Client: Which surface of the target does this nanobody cover? The target is LYR motif-containing protein 9 from Echeneis naucrates.

Target sequence: MSPLAGAQLIHTPVQLYRYLLRCCKLLPTPAMQHHYRHAIRQGYRSHSDEDDPERIQMIIQRAITDADWILDKVRMTSI

Starting nanobody: QVQLVESGGGLVQAGGSLRLSCAASGRSFEIMPSGWFRQAPGKERDIVAAIAGYAGITYYADSVKGRFTISRDNAKNTVYLQMNSLKPEDTAVYYCNARAIDKETGETGDSWGQGTQVTVSS

Backbone model:
Amino acid sequence: MSPLAGAQLIHTPVQLYRYLLRCCKLLPTPAMQHHYRHAIRQGYRSHSDEDDPERIQMIIQRAITDADWILDKVRMTSI
Amino acid sequence: QVQLVESGGGLVQAGGSLRLSCAASGRSFEIMPSGWFRQAPGKERDIVAAIAGYAGITYYADSVKGRFTISRDNAKNTVYLQMNSLKPEDTAVYYCNARAIDKETGETGDSWGQGTQVTVSS
């Protein structure tokens, strides 16, 4: 279940990066947004040399699944 | 759909520690985002900690920061919650949730474990 439009149109690392930044803006606190934005950038650096098309698509699918799960569970957050 | 089994709950005195385990079983699923949630009597189920992102990013509720640590062992398909400095207000049923990807079809699905009781006495 994708909380933002266009998740099924993501086929490239740049499209993924933009999608994840949009998801990040929906997180409930600035601290969460800062943490997730930093993690998105670190993830892109650690995979920047990947050139296998099938592995790139697997990474994209996993990242979308993570983002969708995080946003779906935000409604369960309390202090 | 992946099957999750929680373990490690029990009765512990305030200040004590417990380690919860959530083991995934089933066919060729890969656990991706995972989290621990808890529900005290009469309350909604709330997120406690999560480990998400392909880089293993962690998130904690403010009430448990510094006391709880979530971790993941991908080789064992197991997610852990180390709970230290436990307080009576941590008393709840703890549930594991994970979204898994079917390696053959690419289909995804959420799964909940059955829950494990944690009781912290003063």
């Amino acid at each position: 279940m994708s909380p933002l439009a266009g998740a099924q149109l993501i086929h490239t690392p740049v499209q993924l990066y933009r999608y994840l930044l949009r998801c990040c803006k929906l997180l409930p606190t600035p601290a969460m947004q800062h943490h997730y934005r930093h993690a998105i950038r670190q993830g892109y650096r650690s995979h920047s040399d990947e050139d296998d098309p099938e592995r790139i698509q697997m990474i994209i699918q996993r990242a979308i699944t993570d983002a969708d799960w995080i946003l779906d569970k935000v409604r369960m957050t309390s202090i | 759909q992946v099957q999750l089994v929680e373990s490690g709950g029990g009765l512990v005195q305030a200040g004590g520690s417990l380690r919860l385990s959530c083991a995934a079983s089933g066919r060729s699923f890969e656990i991706m985002p995972s989290g621990w949630f808890r529900q005290a009597p009469g309350k909604e189920r709330d997120i406690v900690a999560a480990i998400a992102g392909y880089a293993g990013i962690t998130y904690y509720a403010d009430s448990v920061k510094g006391r709880f640590t979530i971790s993941r062992d991908n080789a064992k398909n197991t997610v852990y919650l180390q709970m230290n400095s436990l307080k009576p207000e941590d008393t709840a049923v703890y549930y594991c949730n994970a979204r898994a990807i079917d390696k053959e079809t690419g289909e995804t699905g959420d799964s909940w474990g059955q829950g494990t009781q944690v009781t912290v006495s003063s």

Consultant: It covers a mostly helical face, where the target's Tyr36, Trp69 and Ile70 lie among the charged Arg62, Asp66, Asp72 and Lys73. All structures and binding outcomes here are computed, and none is measured. Numbering is sequential along each chain, without an antibody scheme.

Client: What does P33L+Y54K do to the nanobody?

Consultant: Predicted affinity is lower. Originally, Pro33 in CDR1 rests against the target's Asp66 and Trp69, and Tyr54 in CDR2 against its His47. The mutant has no reliable pose, so neither replacement can be singled out.

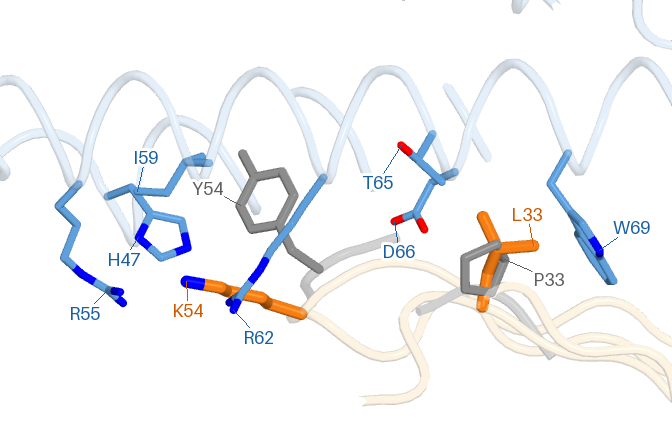
P33L+Y54K laid onto the earlier pose near target His47, Asp66 and Trp69, with old side chains gray, new ones orange and target residues blue. Throughout, dashed lines are the polar contacts of just the one model drawn; some don't hold up in repeat predictions, and the text doesn't count them.

Client: And M32L+R99K?

Consultant: The prediction is about level, so the starting design stays. The binder's Met32 in CDR1 touches the target's Arg62, while Arg99 in CDR3 lies against Thr65 and Trp69 and forms a salt bridge with Asp72. What the new side chains contact is uncertain.

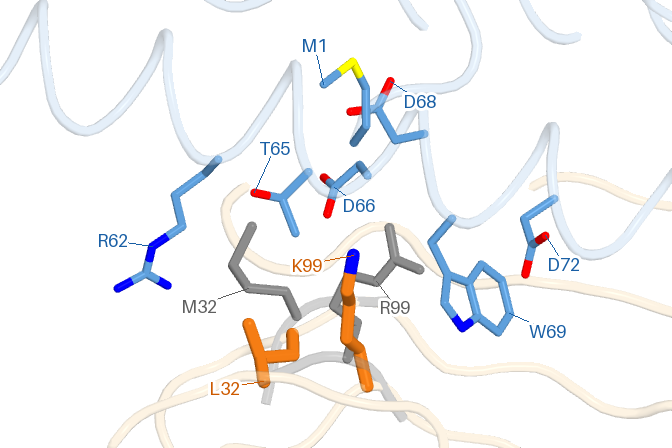
M32L+R99K near target Arg62, Trp69 and Asp72.

Client: How about A98L+R99N, both in CDR3?

Consultant: Again, predicted affinity hardly moves, and the mutant is not kept. Ala98 only grazes the target's Trp69. Asparagine cannot reproduce Arg99's salt bridge, but without a trustworthy pose, the tie goes unexplained.

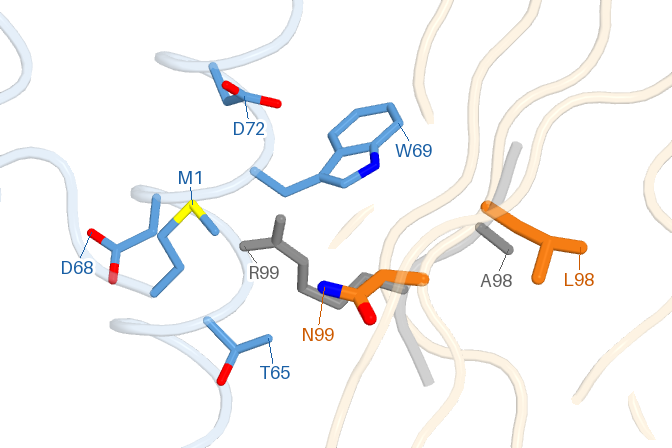
A98L+R99N near target Thr65, Trp69 and Asp72.

Client: What about A52L+Y54F in CDR2?

Consultant: This pair is computed to be favorable and becomes the best design so far. Ala52 reaches only the target's Ile70, whereas leucine adds Tyr36 and Asp66. Phe54 keeps His47, adds Gly43, Tyr44, Ile59 and Ala63, and hydrogen-bonds to Asp66 through its backbone. Fuller nonpolar packing probably helps, though this mutant cannot divide the credit.

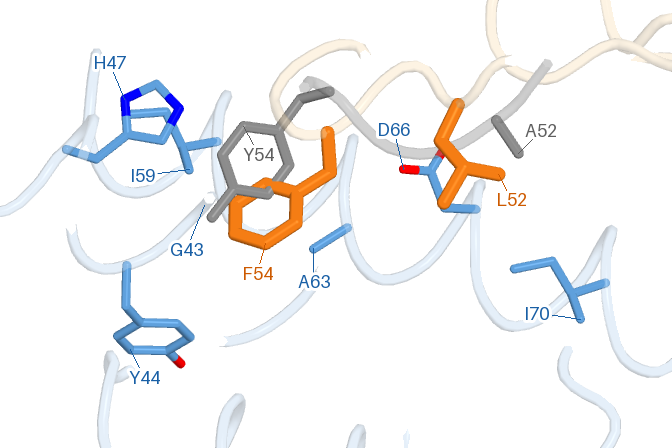
A52L+Y54F among target Tyr44, His47, Ile59 and Ile70.

Client: Building on that, M32G+Y59W?

Consultant: Predicted affinity is higher again, and both replacements carry forward. Gly32 gives up the contact with target Arg62, and Trp59 in CDR2 meets target His35, as tyrosine does. In CDR3, Ile101 gains the target's Thr65, and Gly106 a backbone hydrogen bond to Gln61. The benefit may come partly from that loop settling.

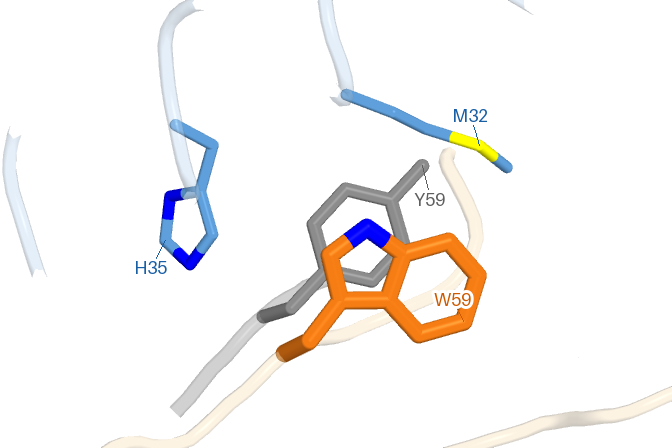
Y59W beside target Met32 and His35.

Client: What happens with W59Y+R99K?

Consultant: It has lower predicted affinity than the best design so far. Tyr59 touches the target's Met32 as well as His35, but Lys99 loses the salt bridge to Asp72, and the newly gained CDR3 contacts disappear. Either replacement could be responsible.

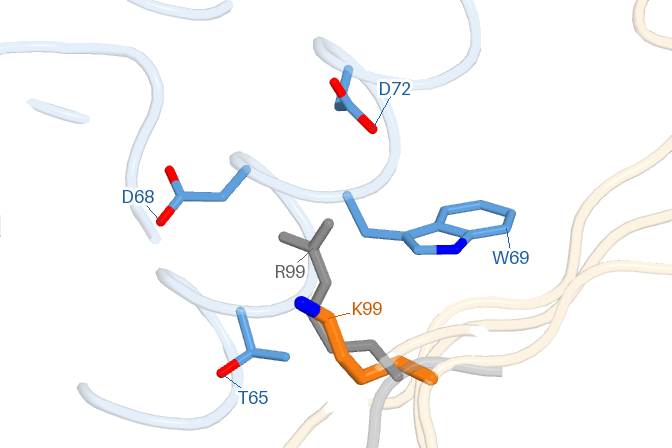
R99K near target Thr65, Trp69 and Asp72.

Client: And E30G+P33N in CDR1?

Consultant: That is computed to be strongly unfavorable. It removes both Glu30's salt bridge to the target's Arg62 and the proline ring lying against Thr65, Asp66 and Trp69. No dependable pose emerges to show which matters more.

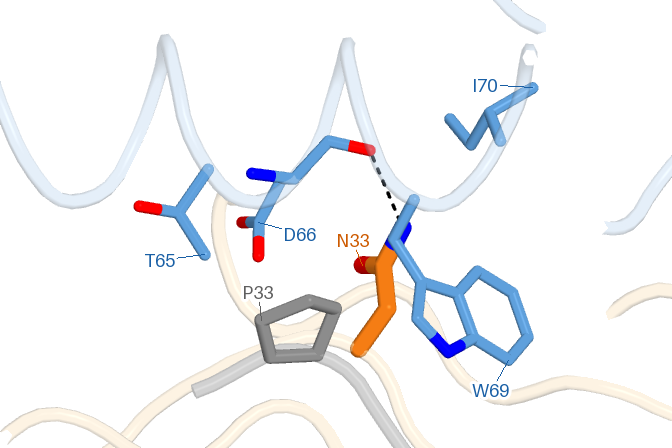
P33N near target Thr65, Asp66 and Trp69.

Client: How does N97G fare in CDR3?

Consultant: Predicted affinity is lower. Asn97 hydrogen-bonds to the target's Trp69, which glycine merely brushes. Backbone bonds from binder Thr58 to His35 and Gly106 to Gln61 also go, suggesting that the asparagine helps position the wider interface.

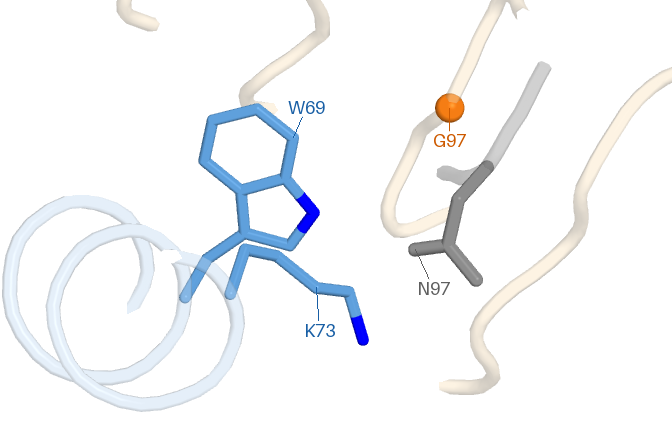
N97G beside target Trp69 and Lys73.

Client: What of G53H+I101L?

Consultant: Predicted affinity is essentially unchanged, so neither is adopted. His53 in CDR2 retains glycine's backbone bond to target Asp66 and adds contact with Arg62, while Leu101 loses isoleucine's hold on Gln61 and Thr65. A gain and a loss may cancel.

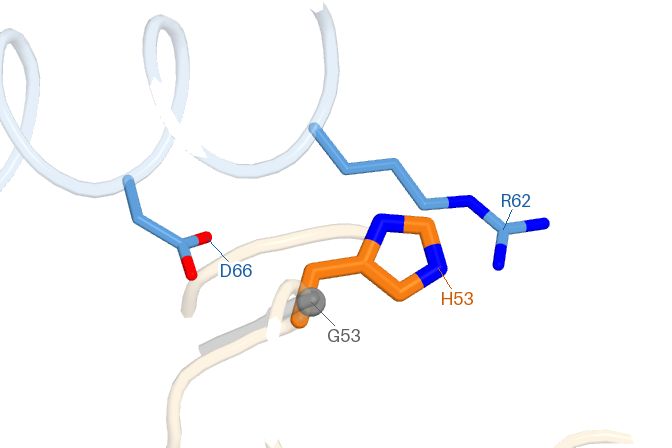
G53H beside target Arg62 and Asp66.

Client: And P33L by itself?

Consultant: Alone, it gives much lower predicted affinity, with no credible pose. Proline's compact ring fits against the target's Thr65, Asp66 and Trp69 and restrains the CDR1 backbone. Leucine is also nonpolar, so shape or rigidity is probably what is missing.

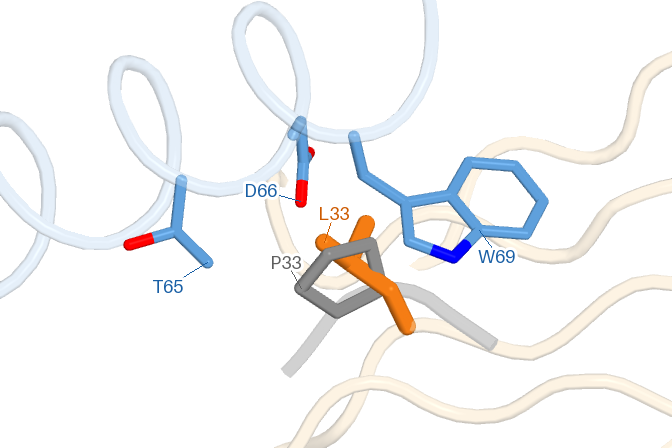
P33L near target Thr65, Asp66 and Trp69.

Client: What if L52A restores the original alanine?

Consultant: The reversal is computed to be highly unfavorable. Leu52 nestles against the target's Asp66, Trp69 and Ile70, while alanine scarcely reaches Asp66 and Ile70. Binder Trp59 picks up Ile70 and Val74, evidently without compensating. This isolates leucine's contribution, probably as a space filler.

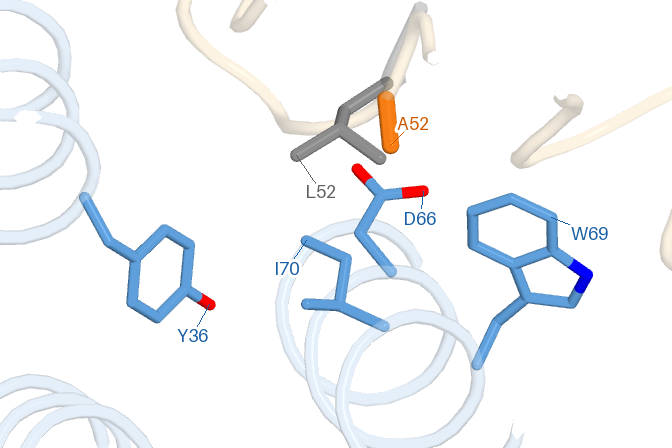
L52A among target Tyr36, Asp66, Trp69 and Ile70.

Client: How does R99Y compare?

Consultant: Predicted affinity comes out lower. Tyrosine still lies against the target's Thr65 and Trp69 and avoids arginine's like-charge proximity to Lys73, but forfeits the Asp72 salt bridge. That pairing seems useful here, although other contacts also go and Arg99 replacements in the starting design made little difference.

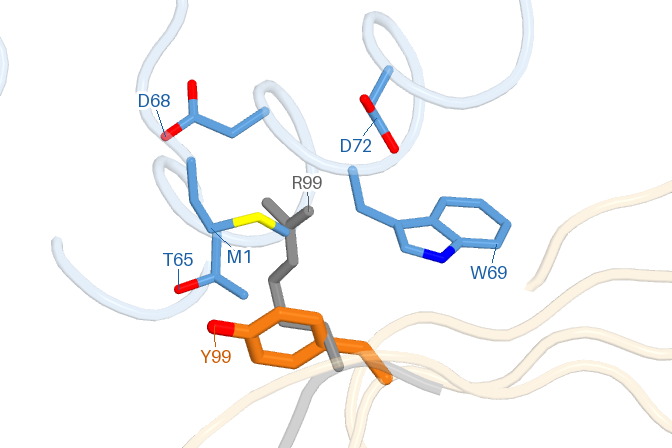
R99Y near target Thr65, Trp69 and Asp72.

Client: And P33V+D110I?

Consultant: Together they are computed to be very unfavorable. Val33 keeps the target's Asp66 and Trp69 but loses Thr65. In CDR3, Ile110 cannot replace aspartate's salt bridge with Lys73, and binder Arg99 lets go of Trp69 and Asp72. Both replacements are suspects.

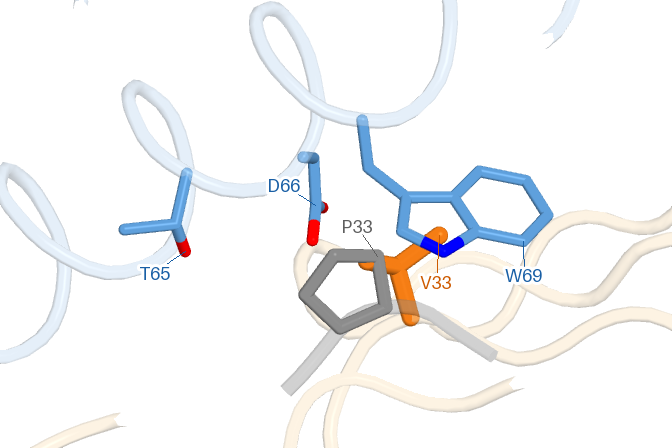
P33V beside target Thr65, Asp66 and Trp69.

Client: What does L52F do?

Consultant: It yields lower predicted affinity. Phenylalanine keeps leucine's partners and adds the target's Tyr36, yet binder Thr58 and Trp59 lose His35, and Gly106 loses Gln61. The larger ring may nudge the rest of the binder out of place.

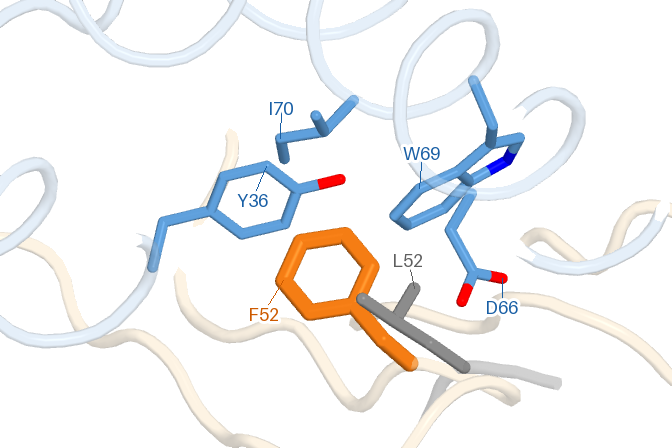
L52F among target Tyr36, Asp66, Trp69 and Ile70.

Client: How about E30Q+G106Q?

Consultant: The pair is computed to be unfavorable. Neutral Gln30 trades the salt bridge with target Arg62 for a glancing contact, and Gln106 loses glycine's backbone bond to Gln61. Either loss could account for the result.

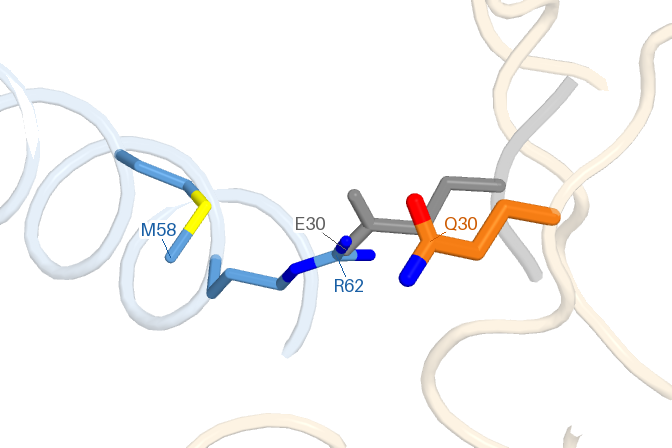
E30Q near target Met58 and Arg62.

Client: And G53K?

Consultant: Predicted affinity is higher, making this the best design so far. Lys53 preserves the backbone bond to target Asp66 and lies along Arg62, while framework Phe37 gains target Met76. Lysine and arginine are both positive, so packing by the hydrocarbon stem is a plausible explanation. Histidine makes the same local contacts, but was tried only with I101L.

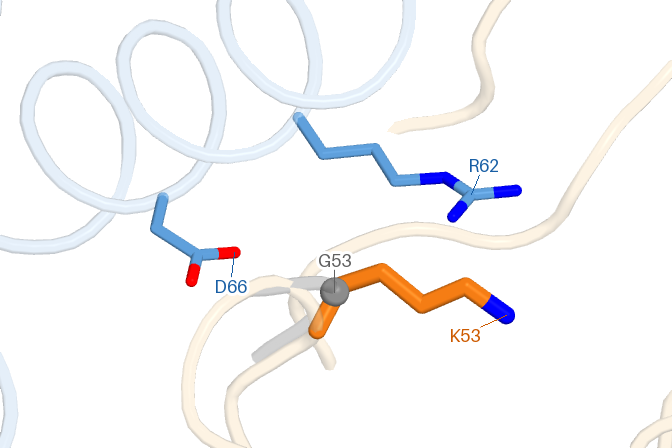
G53K beside target Arg62 and Asp66.

Client: What about S34A+I101L on that design?

Consultant: This mutant's predicted affinity is lower. Position 34 in CDR1 only skims the target's Trp69 with either side chain. Ile101 touches Gln61, Arg62 and Thr65, whereas leucine again finds no lasting contact. That points toward isoleucine's branching, without clearing S34A.

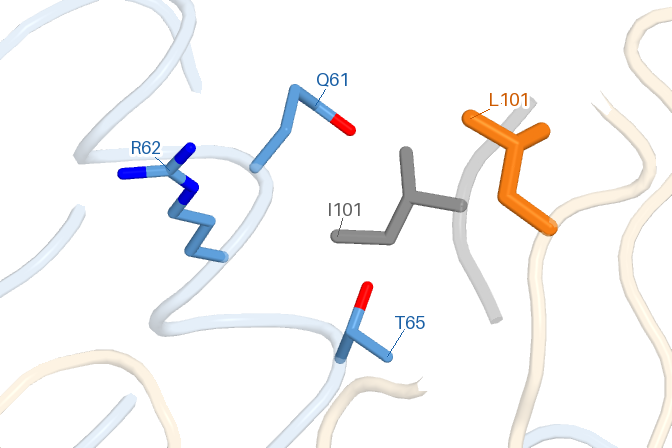
I101L near target Gln61, Arg62 and Thr65.

Client: Which design is best overall?

Consultant: The one carrying M32G+A52L+G53K+Y54F+Y59W. Its predicted affinity is far higher than the starting design's, and its modelled interface is moderately confident.

Final nanobody: QVQLVESGGGLVQAGGSLRLSCAASGRSFEIGPSGWFRQAPGKERDIVAAILKFAGITWYADSVKGRFTISRDNAKNTVYLQMNSLKPEDTAVYYCNARAIDKETGETGDSWGQGTQVTVSS

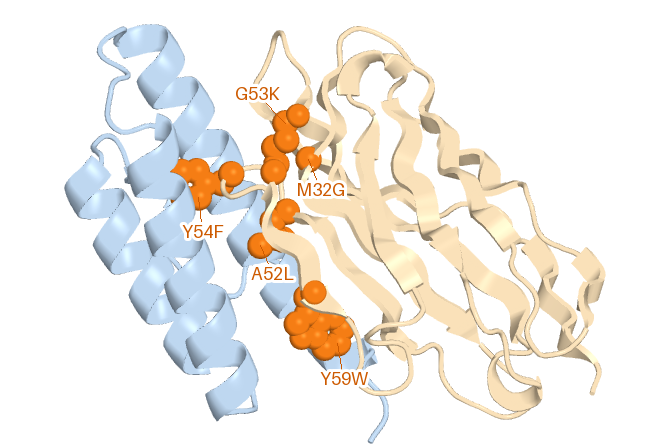
The final complex, with the target pale blue, the binder pale orange and side chains that differ from the start as orange spheres.

Client: So what does this target want from a binder?

Consultant: The predictions favor a closely fitted nonpolar center: Pro33 and a medium-sized Leu52 against the target's Asp66 and Trp69, with Asn97 hydrogen-bonding to Trp69 and Lys53 alongside Arg62. With less certainty about individual contributions, they favor aromatic Phe54 by target Tyr44 and His47, Trp59 by His35, and Ile101 and Gly106 by Gln61. Around these, they favor complementary charges, pairing binder Glu30 with Arg62, Arg99 with Asp72, and Asp110 with Lys73. They weigh against replacing Pro33, shrinking Leu52 to alanine or enlarging it to phenylalanine, removing Asn97's side chain, and giving up those salt bridges.